# Nanobody variants against a TetR/AcrR family regulator

## The starting design

The starting design is a 126-residue nanobody modelled against a TetR/AcrR family transcriptional regulator from Actinomycetes. All structures and binding outcomes here come from computation, not experiment.

Target: MTTSARYYRGESPEQRRAQRRAALLDAALDALTSGGWERVTVRGVCAKAKLNDRYFHENFRDRDELLLAVLDEVTAECTRVVVEALEGTSQDVRLRVRAVVEAGIAFLEEDPRRGRLLVESQATEVLRERRSATIRMLATIAADQTRELLGDQAPPAQDAELLGLTLVGGAFEVFTMWIRGDLPVTREHLASFLVALLLTNTDLAAALDRETQALGEVR

Starting binder: EVQLVESGGGLVQPGGSLRLSCAASGRSLILPGRAWYRQAPGKGRELVAGIIWFGEILYADSVKGRFTISRDNAKNTLYLQMNSLRPEDTAVYYCAAYRGGLSYYTFYNDAGIKYWGQGTLVTVSS

Backbone model:
């Protein structure tokens, strides 16, 4: 990304390597959106990045390692943006939930290639396992945030993790379908639905207790 | 909030070794981005080593081959094994934990929201 390079005043060798790596990631993201990953070559990515082939191997063993790095960097950037948005809001649960949903959607809208990457992470064998690992990591982060937000009212740790997996996994699937055009809802409707869904889950502990009690009474 | 406490600093002769520890407490644990920074007298804070998404490890060129970063998730503790120490390694060493993920970009641009320890002094001198 040219913008990232602009911020490296008085650049070290490490910063120059980081700039070249960012250029390779950007070129890979372009290539992914142009014709799918199966047709991308190391030489092609380097040509798009305007870098000699030797600079590829200072960062990556092969193109699959590059593709994994693209997913990781985009995911980490999304997480950073969402966390920063969350830090700028009040203690009100509603406003925090809205900030998360809006930041996530805005992140995908800012660069349409990010949405294409989300679609490809489901379809491309190399990314499929990493997508699952990413969902699990984000679900664990979400469970931790839930404990911070709800304190003593948070569900037990195991249930918080199940909830995180359900919501994060569901969000990945819903956004993937929405970006593909397989889910005919407006952006506004999708955002409002996700906010409402997240807010209703604050009652999870009570609902689980009622369900467990009802099952025991049937016996 | 997260609290980070460094330990293991001290005085050591050139060529010696030290192992720094950074124990994290307060929040339950998933700090996927962890890093060591250092600040020598009269200089700015500089990156030493980091662990980014899915365990990829990054080192500053000045410490590659001499320092090893690791973590023990069960103990919520980050380590820095420092071997073949030189006088220019003299600094206050800080650990950092990132609230979100630590990416290559975040690491080299010192971006993102971080928790910092208070630091531990390492002095390398005869």

Numbering runs sequentially along each chain and follows no antibody scheme. The binder lies across the target's helices. Its CDR1 loop sits by target T140 and D144, while W53 and F54 of CDR2 meet the surface around target M137. CDR3 stretches from target E87 past E73 to A18, and framework residue D61 forms a salt bridge with target R17.

## Design 1: R99Y and N109Y

Both changes fall in CDR3. Binder R99 rests on target V83, forms salt bridges with E87 and E148, and hydrogen-bonds to Q145. Binder N109 touches target Y8.

In comparison to the start, this binder shows a predicted loss of affinity, and both changes are dropped. No reliable bound arrangement emerges. Losing a positive charge beside the glutamates may hurt, but the two changes cannot be separated.

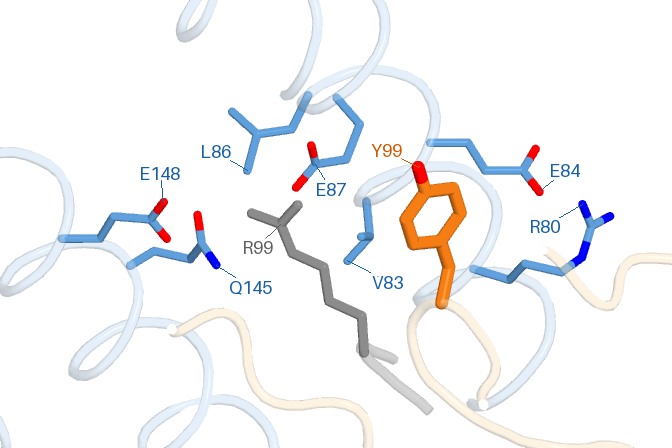
R99Y near target V83, E87, Q145 and E148, with the old side chain gray, the new one orange and target residues blue. Dashes in these pictures mark polar contacts in a single prediction; the description keeps to bonds found in a majority of the models.

## Design 2: G55D

Binder G55, in CDR2, has no lasting contact with the target. Aspartate adds a short, acidic side chain.

Owing to G55D, the modelled complex strengthens, making this the best design so far. D55 finds no steady partner either, but nearby binder W53 now reaches target L138. The benefit may be indirect, through the shape of the loop.

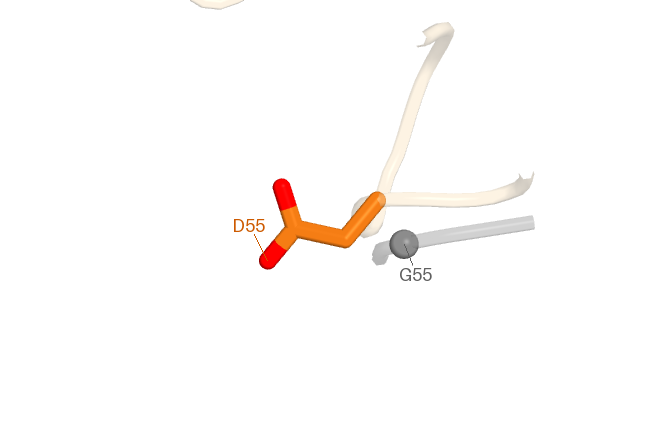
G55D, with no target residue close enough to be drawn.

## Design 3: S28Y

Binder S28, in CDR1, hydrogen-bonds to target D144. Tyrosine carries its hydroxyl much farther out.

Were the binder to take on S28Y, predicted binding would hardly change, so serine stays. Y28 lies against target E148 instead. Binder I113 gains contact with target E87, while binder I30 and W53 lose target D144 and I141, respectively. These trades plausibly cancel.

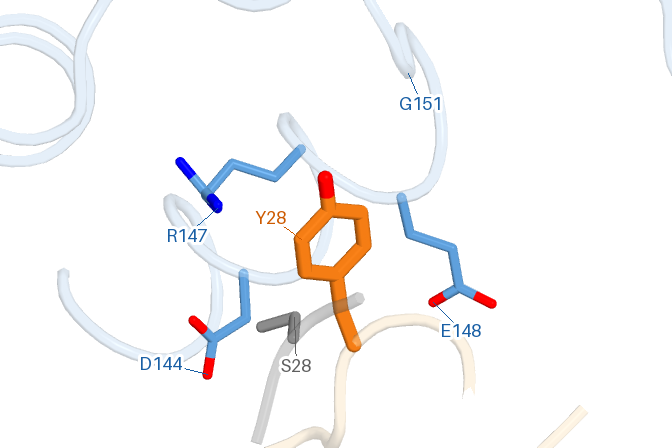
S28Y beside target D144, R147 and E148.

## Design 4: Y108A

Binder Y108, in CDR3, lies against target E14 and A18. Alanine trims it to a methyl group.

The Y108A mutant looks like a large step backward in the prediction and is discarded. It cannot be placed on the target with confidence. The ring probably covers a stretch of helix that a methyl cannot span.

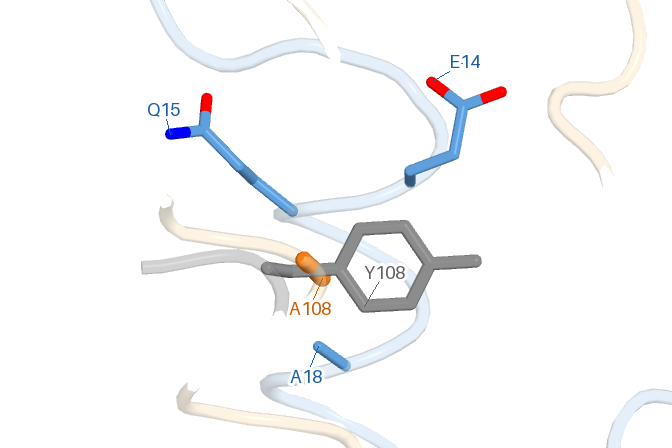
Y108A beside target E14, Q15 and A18.

## Design 5: R99I and Y104N

In the best design so far, binder R99 pairs with target E148. Binder Y104 rests on target A18 and R21 and has a backbone hydrogen bond with E73.

Against that design, the binder carrying both changes shows a steep loss of predicted affinity and is set aside. Its position on the target is uncertain. A charge and an aromatic ring vanish together, and either loss could be responsible.

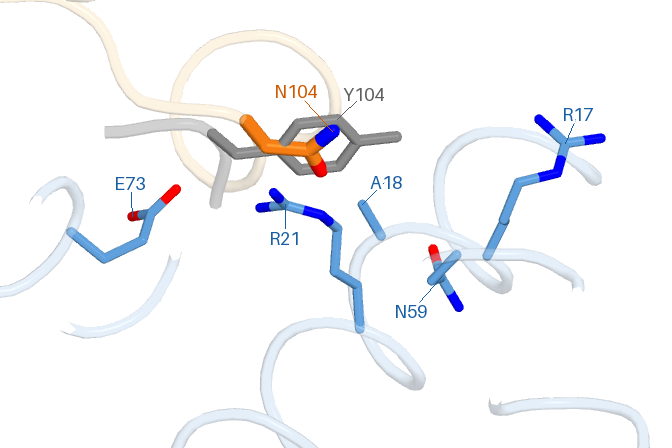
Y104N among target R17, A18, R21 and E73.

## Design 6: G100N

Binder G100, in CDR3, only grazes target T79 and V83. Asparagine introduces a polar side chain.

With G100N, the modelled complex weakens sharply, so glycine stays. There is no dependable structure to inspect, but the loop may need glycine's small size or its unusual backbone freedom.

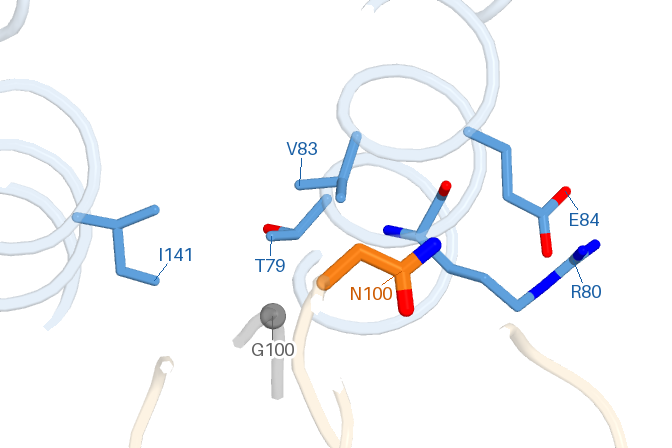
G100N laid onto the earlier design's pose, near target T79, R80 and V83.

## Design 7: S103T and Y108L

Binder S103 touches and hydrogen-bonds to target E73, while binder Y108 covers target E14 and A18.

Were the binder to adopt S103T and Y108L, the expected result would be much poorer binding, and neither is kept. The new contacts cannot be established. Leucine may be a poor substitute for the flat ring, consistent with Y108A, although threonine's extra methyl could also interfere.

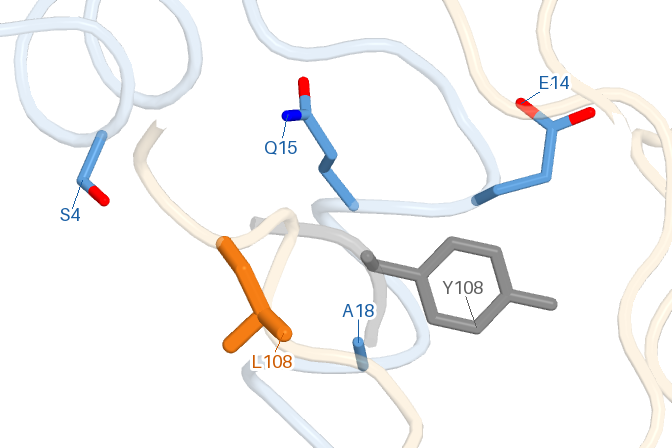
Y108L laid onto the earlier design's pose, near target E14, Q15 and A18.

## Design 8: Y104E and Y105L

These neighboring binder tyrosines share a target helix, with Y104 on target A18 and R21, and Y105 on target A22.

The double mutant looks like a major setback in predicted binding and is dropped. No convincing complex is found. Removing both rings probably costs packing, and the new glutamate may be repelled by target E73.

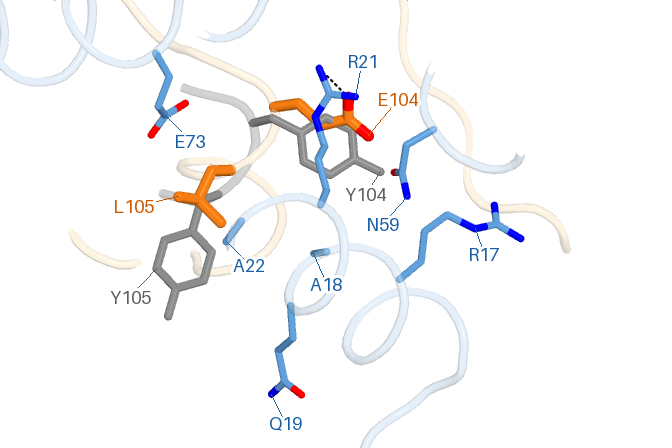
Y104E and Y105L near target A18, R21, A22 and E73.

## Design 9: Y104S

Binder Y104 now changes alone. Serine retains a hydroxyl but lacks the ring that meets target A18 and R21.

In comparison to the best design so far, this binder shows far lower computed affinity, so tyrosine remains. Again the binding geometry is unresolved. Replacing Y104 is thus enough to do harm, and the missing ring could also help explain the asparagine and glutamate variants.

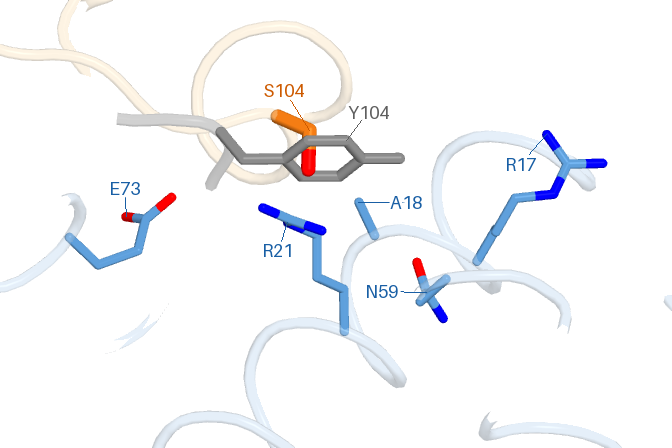
Y104S among target R17, A18, R21 and E73.

## Design 10: W53A

Binder W53 spreads across target D72, T75, A76, M137, L138 and I141. Alanine removes its whole indole ring system.

Owing to W53A, the predicted complex weakens greatly, and the change is rejected. No trustworthy placement remains. Tryptophan likely fills a largely nonpolar hollow between helices, which alanine would leave empty.

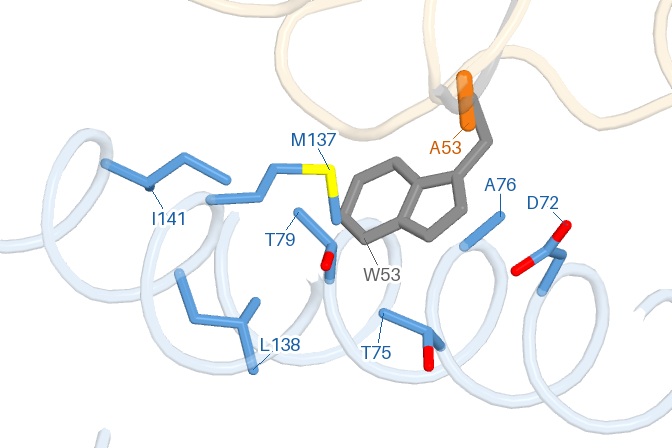
W53A facing target T75, A76, M137, L138 and I141.

## Design 11: S28R and E56R

Binder S28 hydrogen-bonds to target D144, whereas binder E56, in CDR2, has no regular partner. Both become arginine.

Taking on the pair improves predicted binding, and both join G55D in the best design so far. R28 only brushes target D144 and E148, and R56 sits near the similarly charged target R21. Binder R99 gains packing against target E87, while binder P32 loses target I141. These contacts do not clearly explain the gain. Added positive charge may suit a site rich in acidic residues, but neither change can be credited alone.

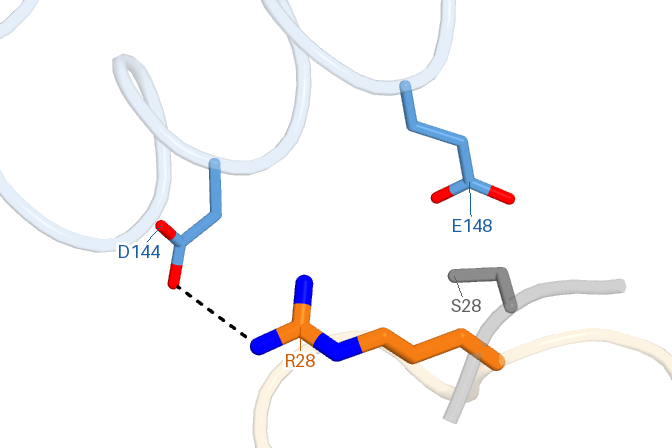
S28R near target D144 and E148, with the old binder laid onto the new pose.

## Design 12: I113Y

Binder I113, late in CDR3, leans on target E84. Tyrosine is larger and more polar.

The I113Y mutant looks like an improvement in the model and is carried forward. Y113 itself holds no steady contact. Elsewhere, binder Y105 gains target Q19, and binder R28 approaches the like charge of target R147. CDR3 may settle differently, but the cause is unclear.

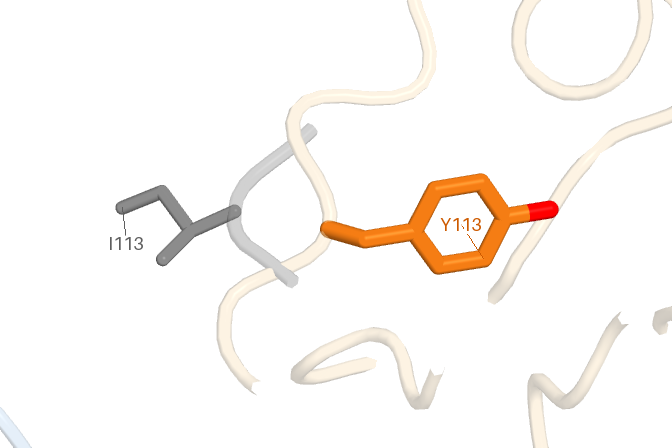
I113Y, with the old binder laid onto the new pose and no target residue near enough to draw.

## Design 13: R28H

Binder R28 now rests on target D144, close to R147. Histidine is shorter and mostly neutral.

Compared with the best design so far, the binder carrying R28H shows about the same predicted affinity, so arginine stays. H28 has no persistent contact. Binder Y115 gains a hydrogen bond to target E87, and binder L31 leaves target I141. As with S28Y, the position appears tolerant.

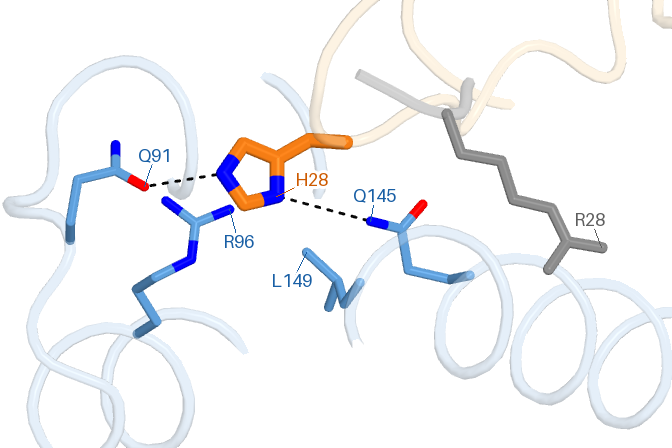
R28H with target Q91, R96, Q145 and L149, the old binder laid onto the new pose.

## Design 14: W53T

Binder W53 currently contacts target D72, T75, A76, T79, M137 and L138. Threonine offers a small, branched side chain.

With W53T, the computed complex becomes much weaker, and tryptophan is retained. T53 reaches only target A76. Binder F54 also loses target A133, and binder R99 loses its salt bridge to target E87. Together with W53A, this suggests that bridging these helices takes a large side chain.

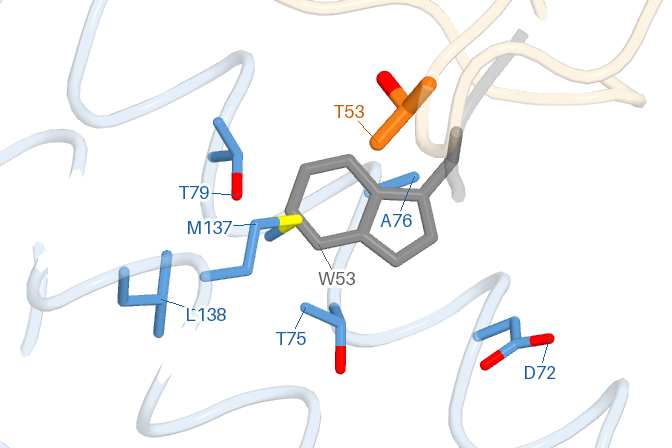
W53T facing target D72, T75, A76, T79, M137 and L138.

## Design 15: R27H

Binder R27, in CDR1, forms a salt bridge with target E87. Histidine largely removes its charge.

Were the binder to take on R27H, expected binding would be much the same, and the change is not adopted. H27 just skims target E148, and binder R28 is no longer close to target R147. That relief may offset the lost bridge, or the bridge may contribute little.

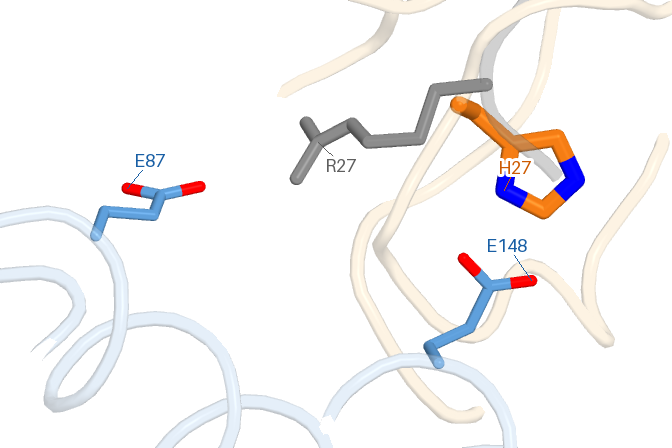
R27H near target E87 and E148.

## Design 16: T106R

Binder T106, in CDR3, makes only glancing contact with target E77. Arginine adds length and positive charge.

The T106R mutant looks like a step forward in predicted binding and is kept. R106 lies along target E77 and R80 and forms a salt bridge with E77, while binder R28 is no longer near target R147. The new pairing and packing probably outweigh repulsion from target R80.

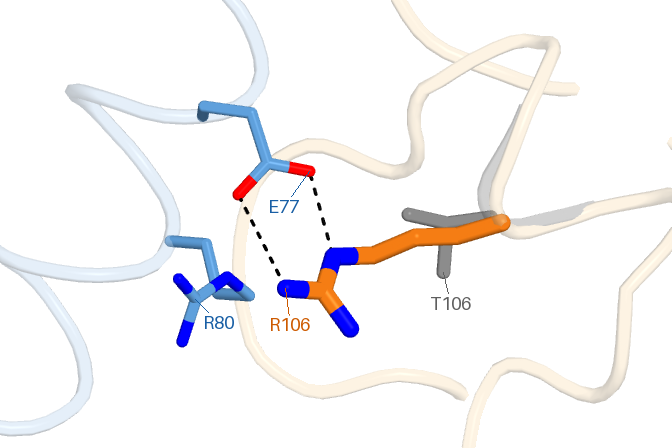
T106R beside target E77 and R80.

## The resulting design

The best design overall carries S28R, G55D, E56R, T106R and I113Y. It is predicted to bind far better than the start, with a confidently modelled interface.

Final binder: EVQLVESGGGLVQPGGSLRLSCAASGRRLILPGRAWYRQAPGKGRELVAGIIWFDRILYADSVKGRFTISRDNAKNTLYLQMNSLRPEDTAVYYCAAYRGGLSYYRFYNDAGYKYWGQGTLVTVSS

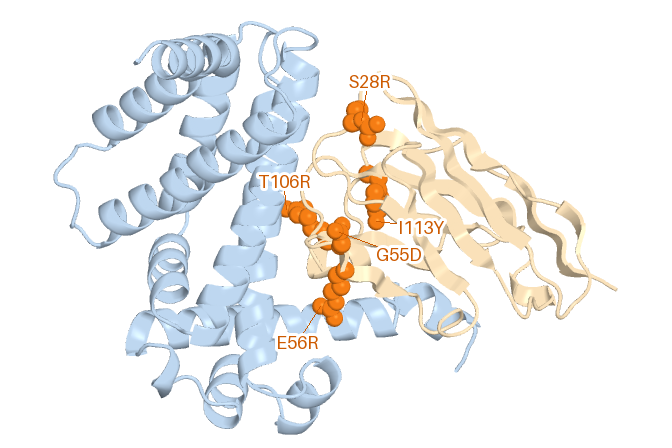
The whole final complex, with the target pale blue, the binder pale orange and side chains that differ from the start as orange spheres.

## What this target wants from a binder

The predictions favor large aromatic side chains on two patches: binder W53 between the target helices bearing A76 and M137, and binder Y104 and Y108 along the helix bearing A18. Within CDR3 they also favor glycine at 100 and arginine at 106, where it reaches target E77. Binder R99, S103 and Y105 seem worth keeping, though each is changed only alongside another residue.

Binder positions 27 and 28 look more forgiving. D55, Y113 and the R28/R56 pair help in the models, apparently without strong contacts of their own. The changes to avoid are shrinking the aromatic anchors and adding bulk at binder position 100.